The target was a Gp49 family protein from Pseudomonadota: MLNDQAVEQEIQEKGLTAPRVTVDHIFSMMNRVSFFFSQPAGTTSTFCHAYLDQKFYLATGHSACVSPENFDAELGRTIAERNVREQVSKRLWELEGYRLYAQLNGEKPIT

The starting antibody Fv, numbered sequentially along each chain, was: VH: DVQLQESGPSLVKPSQTLSLTCSVTGDSVSRFYWSWIRKFPGNRLEYMGYVQFDGQTLYNPSLKSRISITRDTSKNQYYLDLNSVTTEDTATYYCANLNQFYWGQGTLVTVSA VL: DIVLTQSPATLSVTPGNSVSLSCRASQSVSYYLHWYQQKSHESPRLLIKYAYQRESGIPSRFSGSGSGTDFTLSINSVETEDFGMYFCQQGFLLMATFGGGTKLEIK

Predicted complex (target, then binder):
């Protein structure tokens, strides 16, 4: 697995500094992410819904067990949270990548 | 310039409830996550739990039957209640927002007869 | 529960020398590992966030590295004001956990 810190160092060492979405930028956005949990009654499913600024939906993580006897509410929340964090990161990279592309290509604001 | 300030008693008797208040300025307790953390003699830090923007809470399992974290959005405060304390609950208690890396000043609470 | 193990427990150093402090997680926390300094009777002071990002106002002699389960805080040319306790904290999950700390003391 690539170390994001090592990748960033190599980028700087090679002088690849044209406009780009950086790891630091994505981490600063992670501070704006909040998580909402739900567990539908009668199921073993736990959902973790991630929002930017408590308003903009980003992703949903999920956990469940096949055997109801294996259900544990706290473990379910932990698994769903772990899963959503991976999805949030991917979603933020995609959204910010497009935002930068649009800026560099002079796209007009949506009215 | 977010500030968090703990207040409450510095001495609590065994079997009583330890109650602390965190007063928040510069941000709203209706946003993000608001935590309580304590530091024992011997420098061990323990995360106690949080209350979040929609009122949901998460508590350290070791404290689950004894801990309650609540908030009052009109006063912009959040609270710790720890029931049935023993001398092992003697610690410095901090309120914190770990998402923004804000910490209160800390308040020492001693549990003794 | 994610356990963070810091080593060594105590590190004696002569000012001017360099040191490295270790934090090891029982499971991956990606790069959501933060470093704090805490001096007697003070609140924790954030040094490094997200494994390697130095907080504003922190001297450049402090640096962080690692990801996943193994993390290092490095202090290049320790100064007398650097002595005190150092803690790591994982922010990968909402329920944070802390390492046991490393005491940095003058040799």
């Amino acid at each position: 697995m690539l170390n994001d810190q090592a990748v960033e160092q190599e980028i700087q060492e090679k002088g690849l500094t044209a406009p780009r979405v950086t790891v630091d930028h994505i981490f600063s956005m992670m501070n704006r992410v909040s998580f909402f949990f739900s567990q539908p009654a009668g199921t073993t499913s736990t959902f973790c819904h991630a929002y930017l600024d408590q308003k903009f939906y980003l992703a949903t993580g999920h956990s469940a067990c096949v055997s109801p006897e294996n259900f544990d509410a706290e473990l379910g929340r932990t698994i769903a949270e772990r899963n959503v964090r991976e999805q949030v990161s991917k979603r933020l990279w995609e959204l910010e990548g497009y935002r930068l592309y649009a800026q560099l290509n002079g796209e007009k604001p949506i009215t | 310039d977010v500030q968090l300030q703990e207040s409450g008693p510095s001495l609590v008797k065994p079997s009583q409830t330890l109650s602390l208040t965190c007063s928040v300025t510069g941000d709203s307790v209706s946003r993000f996550y608001w935590s309580w953390i304590r530091k024992f003699p011997g420098n061990r830090l323990e995360y106690m739990g949080y209350v979040q923007f929609d009122g949901q809470t998460l508590y350290n399992p070791s404290l689950k039957s004894r801990i309650s974290i609540t908030r009052d959005t009109s006063k912009n405060q959040y609270y710790l209640d720890l029931n049935s304390v023993t001398t092992e609950d003697t610690a410095t208690y901090y309120c914190a927002n770990l998402n923004q890396f804000y910490w209160g000043q800390g308040t020492l609470v001693t549990v003794s007869a | 529960d994610i356990v963070l193990t810091q080593s060594p427990a105590t590190l004696s150093v002569t000012p001017g020398n360099s040191v490295s402090l270790s934090c090891r997680a029982s499971q991956s926390v990606s790069y959501y590992l933060h470093w704090y300094q805490q001096k007697s009777h003070e609140s924790p002071r954030l040094l490094i966030k997200y494994a390697y990002q130095r907080e504003s106002g922190i001297p450049s002699r402090f640096s962080g590295s690692g990801s996943g389960t193994d993390f290092t805080l490095s202090i290049n040319s320790v100064e007398t004001e650097d002595f005190g306790m150092y803690f790591c904290q994982q922010g990968f999950l909402l329920m944070a956990t802390f390492g046991g700390g490393t005491k940095l003391e003058i040799k």

All structures and binding outcomes described here were computed, and none came from an assay.

The first round changed VL Tyr52 to Phe and VL Gly91 to Ser. The tyrosine had touched target Gln5 and Phe27 and hydrogen-bonded to Asp24, while the glycine grazed Arg85. Assessing the pair suggested essentially unchanged binding, and the start remained the working design. The phenylalanine, lacking a hydroxyl, traded the Asp24 bond for contact with target Val23, and the serine backbone bonded to Arg85, perhaps in compensation.

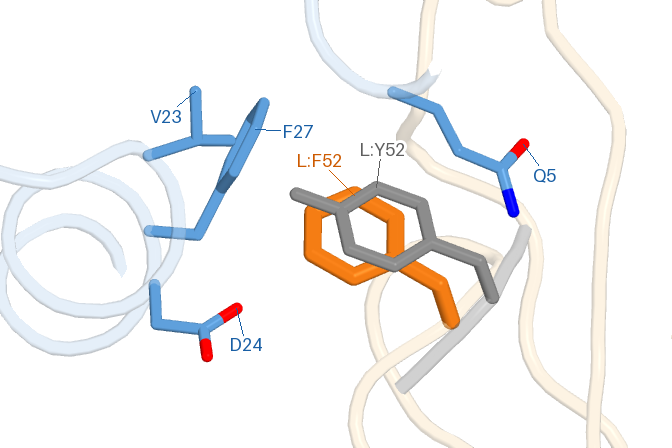
VL Tyr52 to Phe, with the old side chain gray, the new one orange, and target Gln5, Val23, Asp24 and Phe27 blue. Here and below, any dashes link polar atoms that lie close in one sampled model; the text goes by what most predictions agree on, which may be fewer bonds.

The second round changed VH Tyr33, which lay against target Ser34 and bonded to the Phe35 backbone, to Met. Given this mutation, the model expected improved binding, and it was kept. Methionine made no stable contact. VH Leu58 now met target Arg77, while VH Thr57 and Lys64 lost their contacts. Removing the rigid ring may have let VH settle better, though the contacts alone did not explain the gain.

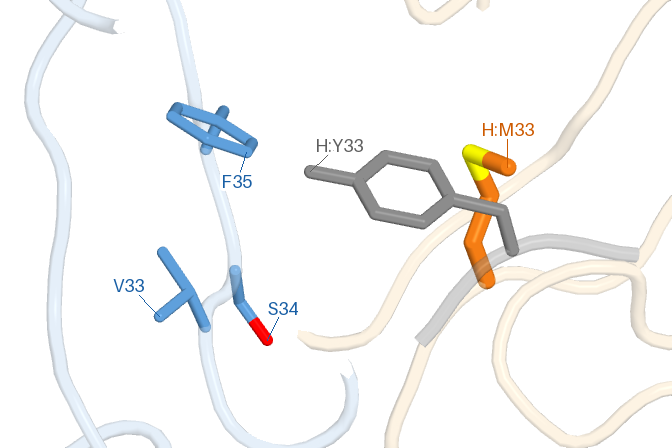
VH Tyr33 to Met, beside target Val33, Ser34 and Phe35.

Next, VL Leu94 was changed to Pro. It had rested against target Phe35, Phe37 and Glu81, with its backbone bonded to Glu81. Predicted affinity afterward was greatly reduced, and leucine stayed. No reliable binding orientation emerged. Proline lacks an amide hydrogen and constrains the backbone, so it plausibly broke that bond and distorted the loop.

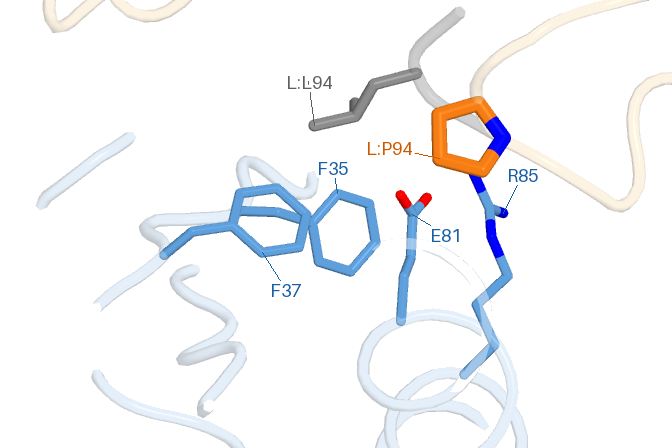
VL Leu94 to Pro, beside target Phe35, Phe37, Glu81 and Arg85.

Round four changed VH Tyr50, which grazed target Phe37, to Arg, and VL Tyr50, which touched Phe27 and bonded to Asn31, to Phe. Modelled binding went down, and neither was kept. The arginine remained peripheral, while the phenylalanine touched target Phe27, Met30 and Asn31 without the hydrogen bond. The missing hydroxyl or the added charge could have been responsible.

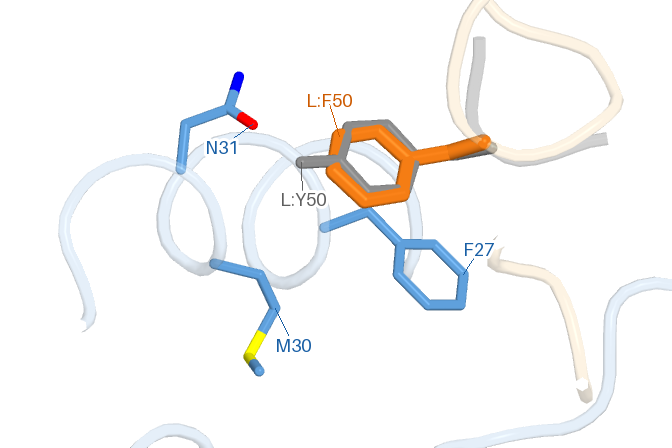
VL Tyr50 to Phe, beside target Phe27, Met30 and Asn31.

Round five combined VH Asn99 to Gln, VL Ser28 to Gln and VL Phe92 to Asp. The asparagine had grazed target Asn31 and Val33, the serine backbone had bonded to Arg82, and the phenylalanine had covered Arg82 and Arg85. This combination worsened predicted binding and was dropped. The binder shifted, VH Gln99 bonded to the target Phe35 backbone, and VL Gln28 lost contact. The aspartate formed a salt bridge with target Arg85 but approached Glu81, where repulsion may have outweighed it.

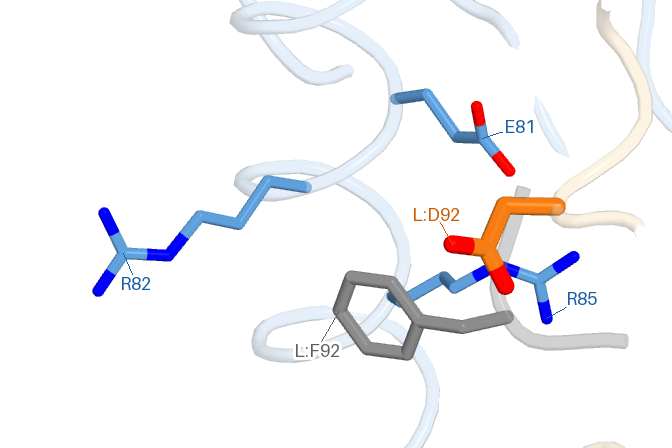
VL Phe92 to Asp, beside target Glu81, Arg82 and Arg85.

Round six changed VH Gln52 to Ser, VL Tyr31 to Thr and VL Gly91 to Met. The glutamine had bonded to the target Phe35 backbone, the tyrosine had engaged Asp4 and Phe27, and the glycine had grazed Arg85. Evaluation suggested poorer binding, so none was retained. The methionine backbone bonded to target Arg85, but serine and threonine seemed too short to maintain the earlier contacts.

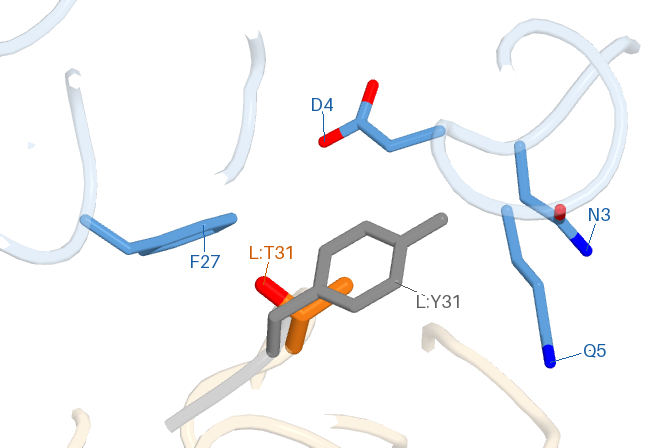
VL Tyr31 to Thr, beside target Asn3, Asp4, Gln5 and Phe27.

VL Tyr50, the partner of target Phe27 and Asn31, was then changed alone to Ile. The model expected diminished binding, and tyrosine stayed. Isoleucine still touched Phe27, but both this position and VH Gln100 lost their bonds to target Asn31. Together with round four, this suggested that the tyrosine hydroxyl mattered.

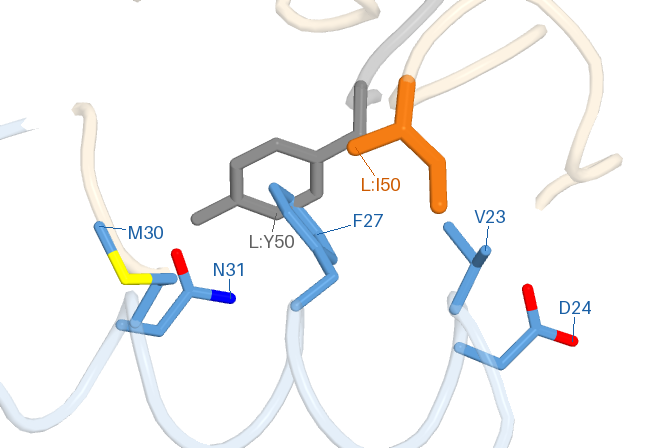
VL Tyr50 to Ile, beside target Val23, Asp24, Phe27, Met30 and Asn31.

Round eight changed VL Ser28, bonded to target Arg82, to Asp, and VL Tyr31, against Asp4 and Phe27, to Leu. Computed affinity was about unchanged, and the working design stood. The Arg82 bond survived, presumably because it used the binder's backbone. Leucine lost target Asp4 but kept the apparently more useful hydrophobic contact with Phe27.

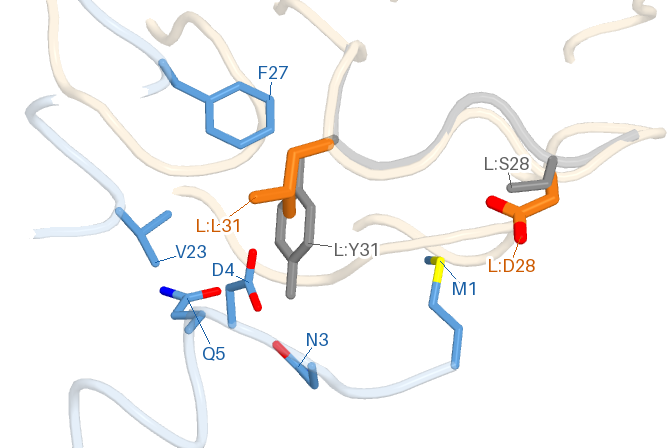
VL Tyr31 to Leu and Ser28 to Asp, with target Met1, Asp4, Gln5 and Phe27.

Round nine changed VH Phe32, which rested on target Gln54, to Lys, and VH Phe101, which grazed Asn31, to Tyr. Predicted binding went up, and both entered the working design. Each new residue only brushed its predecessor's partner, although VL Tyr50 now pressed against target Asn31. More polar side chains may have suited these amide neighbors, but neither mutation could be credited separately.

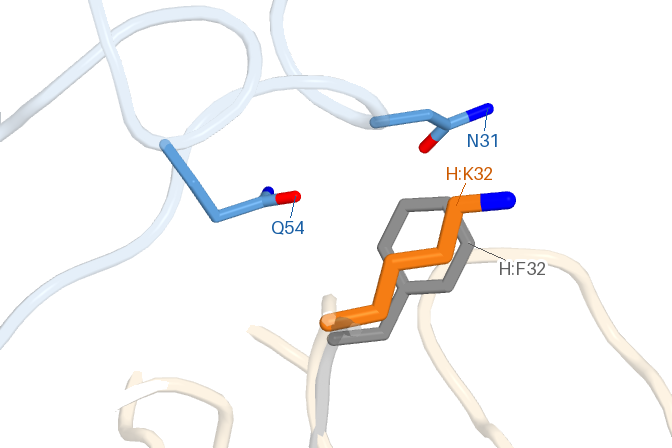
VH Phe32 to Lys, with target Asn31 and Gln54.

VL Gln53, which bonded to target Asp24 and touched Phe27, was next changed to Ala. This tended to leave modelled binding alone and was not adopted. Alanine kept the Phe27 contact, while both it and VL Tyr52 lacked bonds to Asp24, implying that those bonds contributed little.

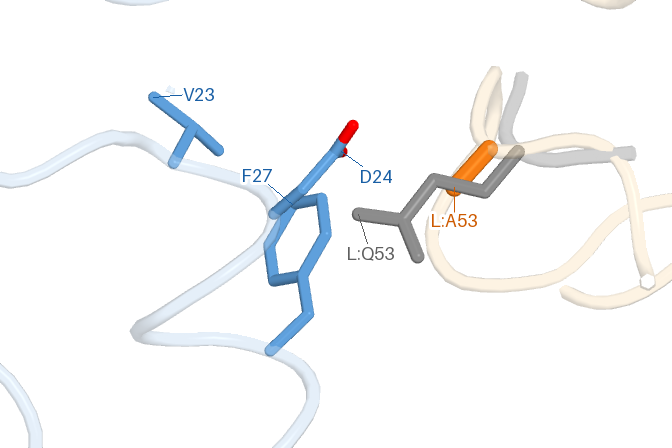
VL Gln53 to Ala, beside target Val23, Asp24 and Phe27.

Round eleven changed VL Ser30 to Ile, VL Phe92 to Tyr and VL Leu94 to Tyr. The serine had no stable partner, the phenylalanine lay on target Arg82 and Arg85, and the leucine met Phe35, Phe37 and Glu81. The calculation suggested much poorer binding, and all were discarded. The first two positions behaved as before, whereas VL Tyr94 gained a bond to the target Phe35 backbone and retained only its backbone bond at Glu81. Crowding there was possible, but the contacts did not explain so large a loss.

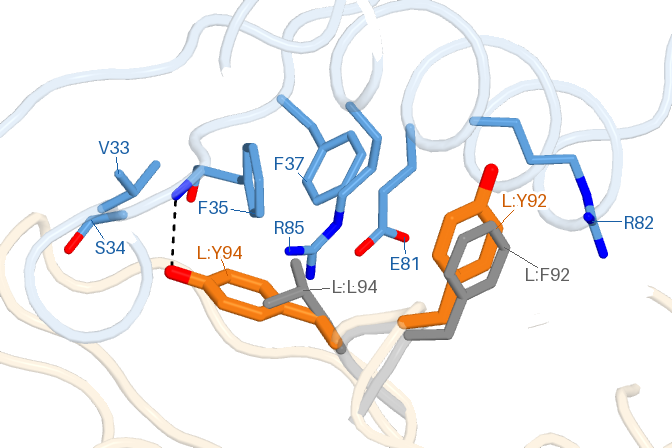
VL Leu94 to Tyr and Phe92 to Tyr, with target Phe35, Phe37, Glu81, Arg82 and Arg85.

Round twelve changed VH Arg31, which grazed target Gln54, to Asn, and VL Phe92, against Arg82 and Arg85, to Gln. The model expected essentially unaltered binding, and neither was kept. The asparagine stayed marginal. The glutamine preserved the Arg82 contact and the backbone bond to Arg85, suggesting that a ring was unnecessary there.

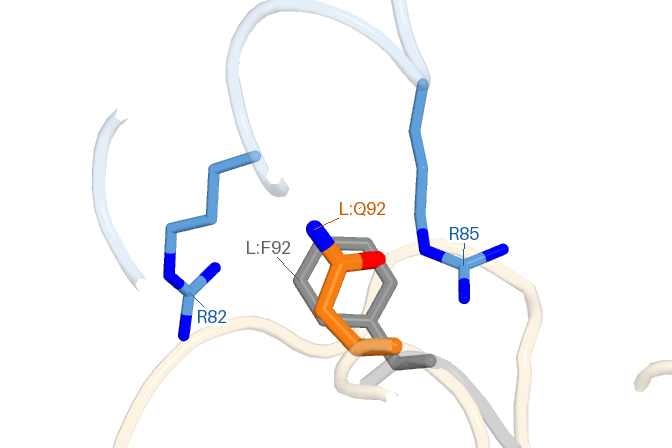
VL Phe92 to Gln, beside target Arg82 and Arg85.

Round thirteen changed VH Met33, which lacked a stable contact, back to Tyr, and VL Tyr52, which engaged target Gln5, Asp24 and Phe27, to Thr. Predicted affinity was sharply reduced, and the pair was rejected. VH Tyr33 regained its bond to the target Phe35 backbone, while the threonine reached only Gln5. Undoing the second round probably accounted for at least part of the loss.

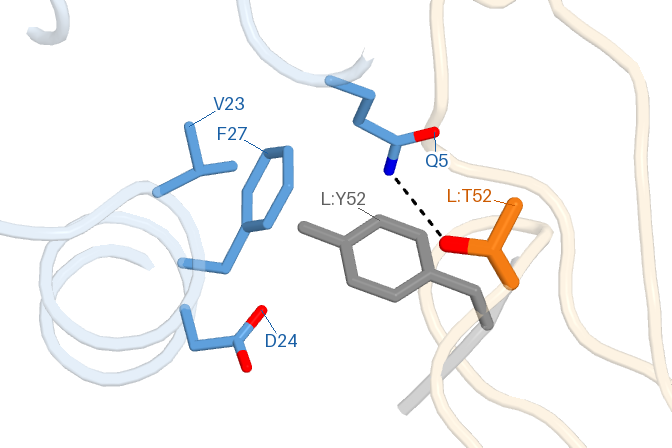
VL Tyr52 to Thr, beside target Gln5, Val23, Asp24 and Phe27.

Round fourteen changed VL Tyr52 to Arg and VL Gln53 to Ile. Both had bonded to target Asp24 and touched Phe27. Computed binding roughly stayed put, as did the working design. Arginine formed a salt bridge with Asp24, and isoleucine lay against Asp24 and Phe27, apparently an even exchange.

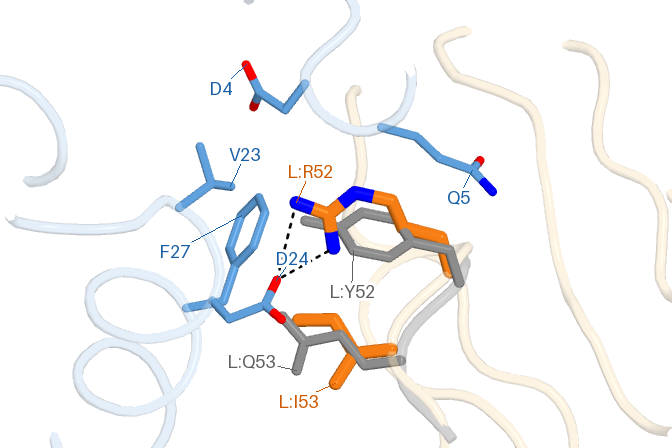
VL Tyr52 to Arg and Gln53 to Ile, with target Gln5, Val23, Asp24 and Phe27.

Round fifteen combined VH Asp54 to Asn, VL Tyr31 to Phe and VL Tyr52 to Thr. The aspartate had grazed target Phe36, and the tyrosines had touched Phe27 while bonding to the Asp4 backbone and Asp24, respectively. The combination improved predicted binding and was carried forward. The asparagine settled on target Phe36, the phenylalanine met Met1, Leu2, Gln5 and Phe27, and the threonine bonded to Gln5. Shedding a charge and a hydroxyl may have suited these largely nonpolar surfaces, though no mutation was isolated. Threonine's presence here also pointed toward VH Tyr33 as the liability in round thirteen.

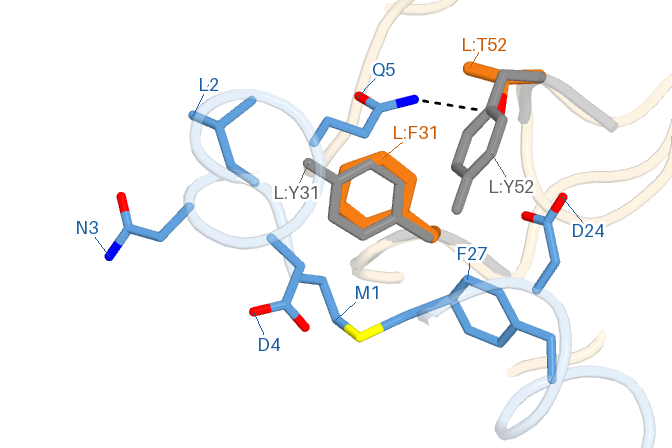
VL Tyr31 to Phe and Tyr52 to Thr, with target Met1, Leu2, Asp4, Gln5, Asp24 and Phe27.

VL Phe31, against target Met1, Leu2, Gln5 and Phe27, was then changed to Met. Evaluation suggested little change in binding, and phenylalanine stayed. Methionine retained only Gln5 and Phe27, which seemed sufficient.

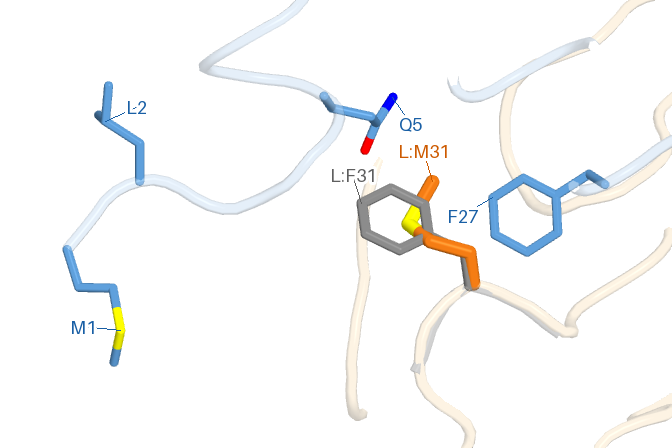
VL Phe31 to Met, beside target Met1, Leu2, Gln5 and Phe27.

Round seventeen changed VH Gln56 to Asp, VH Leu58 to Gly and VL Gly91 to Ala. The glutamine had touched target Phe36 and Phe37 and bonded to the Phe37 backbone, the leucine had met Arg77, and the glycine had grazed Arg85. The model expected greatly diminished binding, and none was kept. The aspartate formed a salt bridge with target Arg77, but the original contacts of both VH positions vanished, probably at greater cost. The alanine remained marginal.

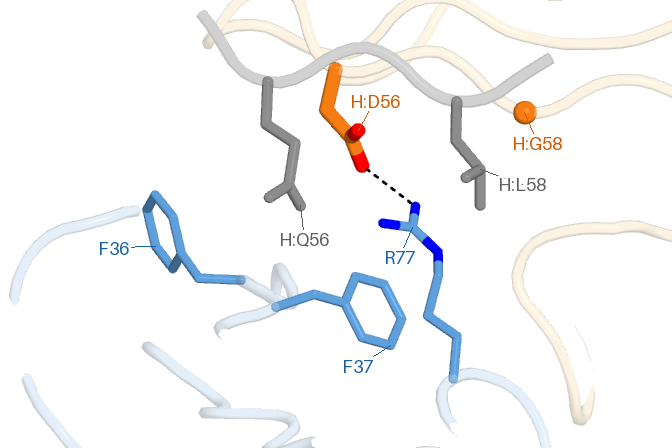
VH Gln56 to Asp and Leu58 to Gly, with target Phe36, Phe37 and Arg77.

Round eighteen changed VL Ser30, which grazed target Met1, to Asp, and VL Phe31, against Met1, Leu2, Gln5 and Phe27, to Tyr. Predicted affinity was about unchanged, and neither was adopted. The aspartate still only brushed Met1, and tyrosine kept Gln5 and Phe27, again suggesting that the target's first two residues added little.

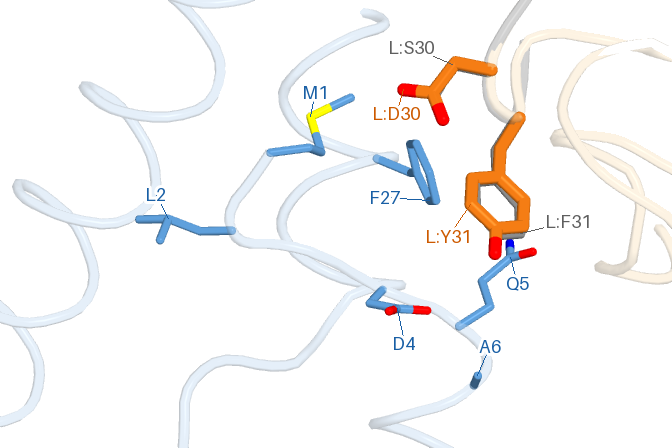
VL Phe31 to Tyr and Ser30 to Asp, with target Met1, Leu2, Gln5 and Phe27.

The best design came from round fifteen and was predicted to bind far better than the start, with a confidently modelled interface. It carried VH Lys32, Met33, Asn54 and Tyr101, and VL Phe31 and Thr52.

Its sequence was: VH: DVQLQESGPSLVKPSQTLSLTCSVTGDSVSRKMWSWIRKFPGNRLEYMGYVQFNGQTLYNPSLKSRISITRDTSKNQYYLDLNSVTTEDTATYYCANLNQYYWGQGTLVTVSA VL: DIVLTQSPATLSVTPGNSVSLSCRASQSVSFYLHWYQQKSHESPRLLIKYATQRESGIPSRFSGSGSGTDFTLSINSVETEDFGMYFCQQGFLLMATFGGGTKLEIK

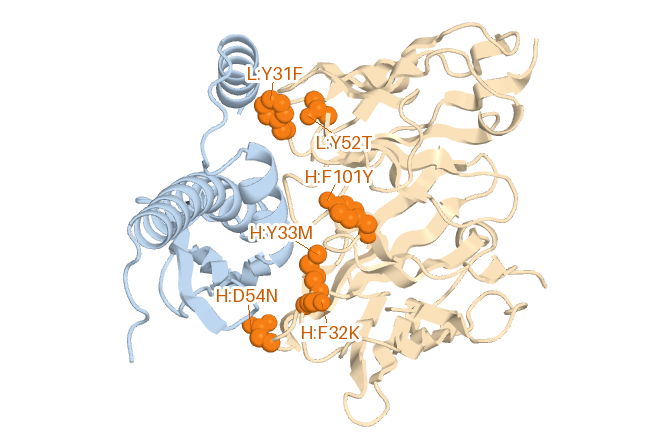
The final complex, with the target pale blue, the binder pale orange and side chains differing from the start as orange spheres.

Overall, the predictions favored neutral side chains along the target strand from Ser34 to Phe37: VH Gln52 and Gln56 to hydrogen-bond to its backbone, VH Phe53 and Asn54 against Phe36, and VL Leu94 against Phe35 and Phe37, with nearby VH Leu58 covering target Arg77. Around target Phe27 and Asn31, they favored VL Tyr50 with its hydroxyl and a sizeable hydrophobic or aromatic residue at VL position 31. Methionine was preferred to tyrosine at VH position 33 despite touching less, whereas VL positions 52 and 53 were permissive and VL position 92 accepted Phe or Gln. The clearest substitutions to avoid were proline at VL position 94 and isoleucine at VL position 50. On the weaker evidence of combined mutations, the predictions also disfavored tyrosine at VL position 94, shortening the VH contact residues, and introducing aspartates that gained a salt bridge at the expense of close packing.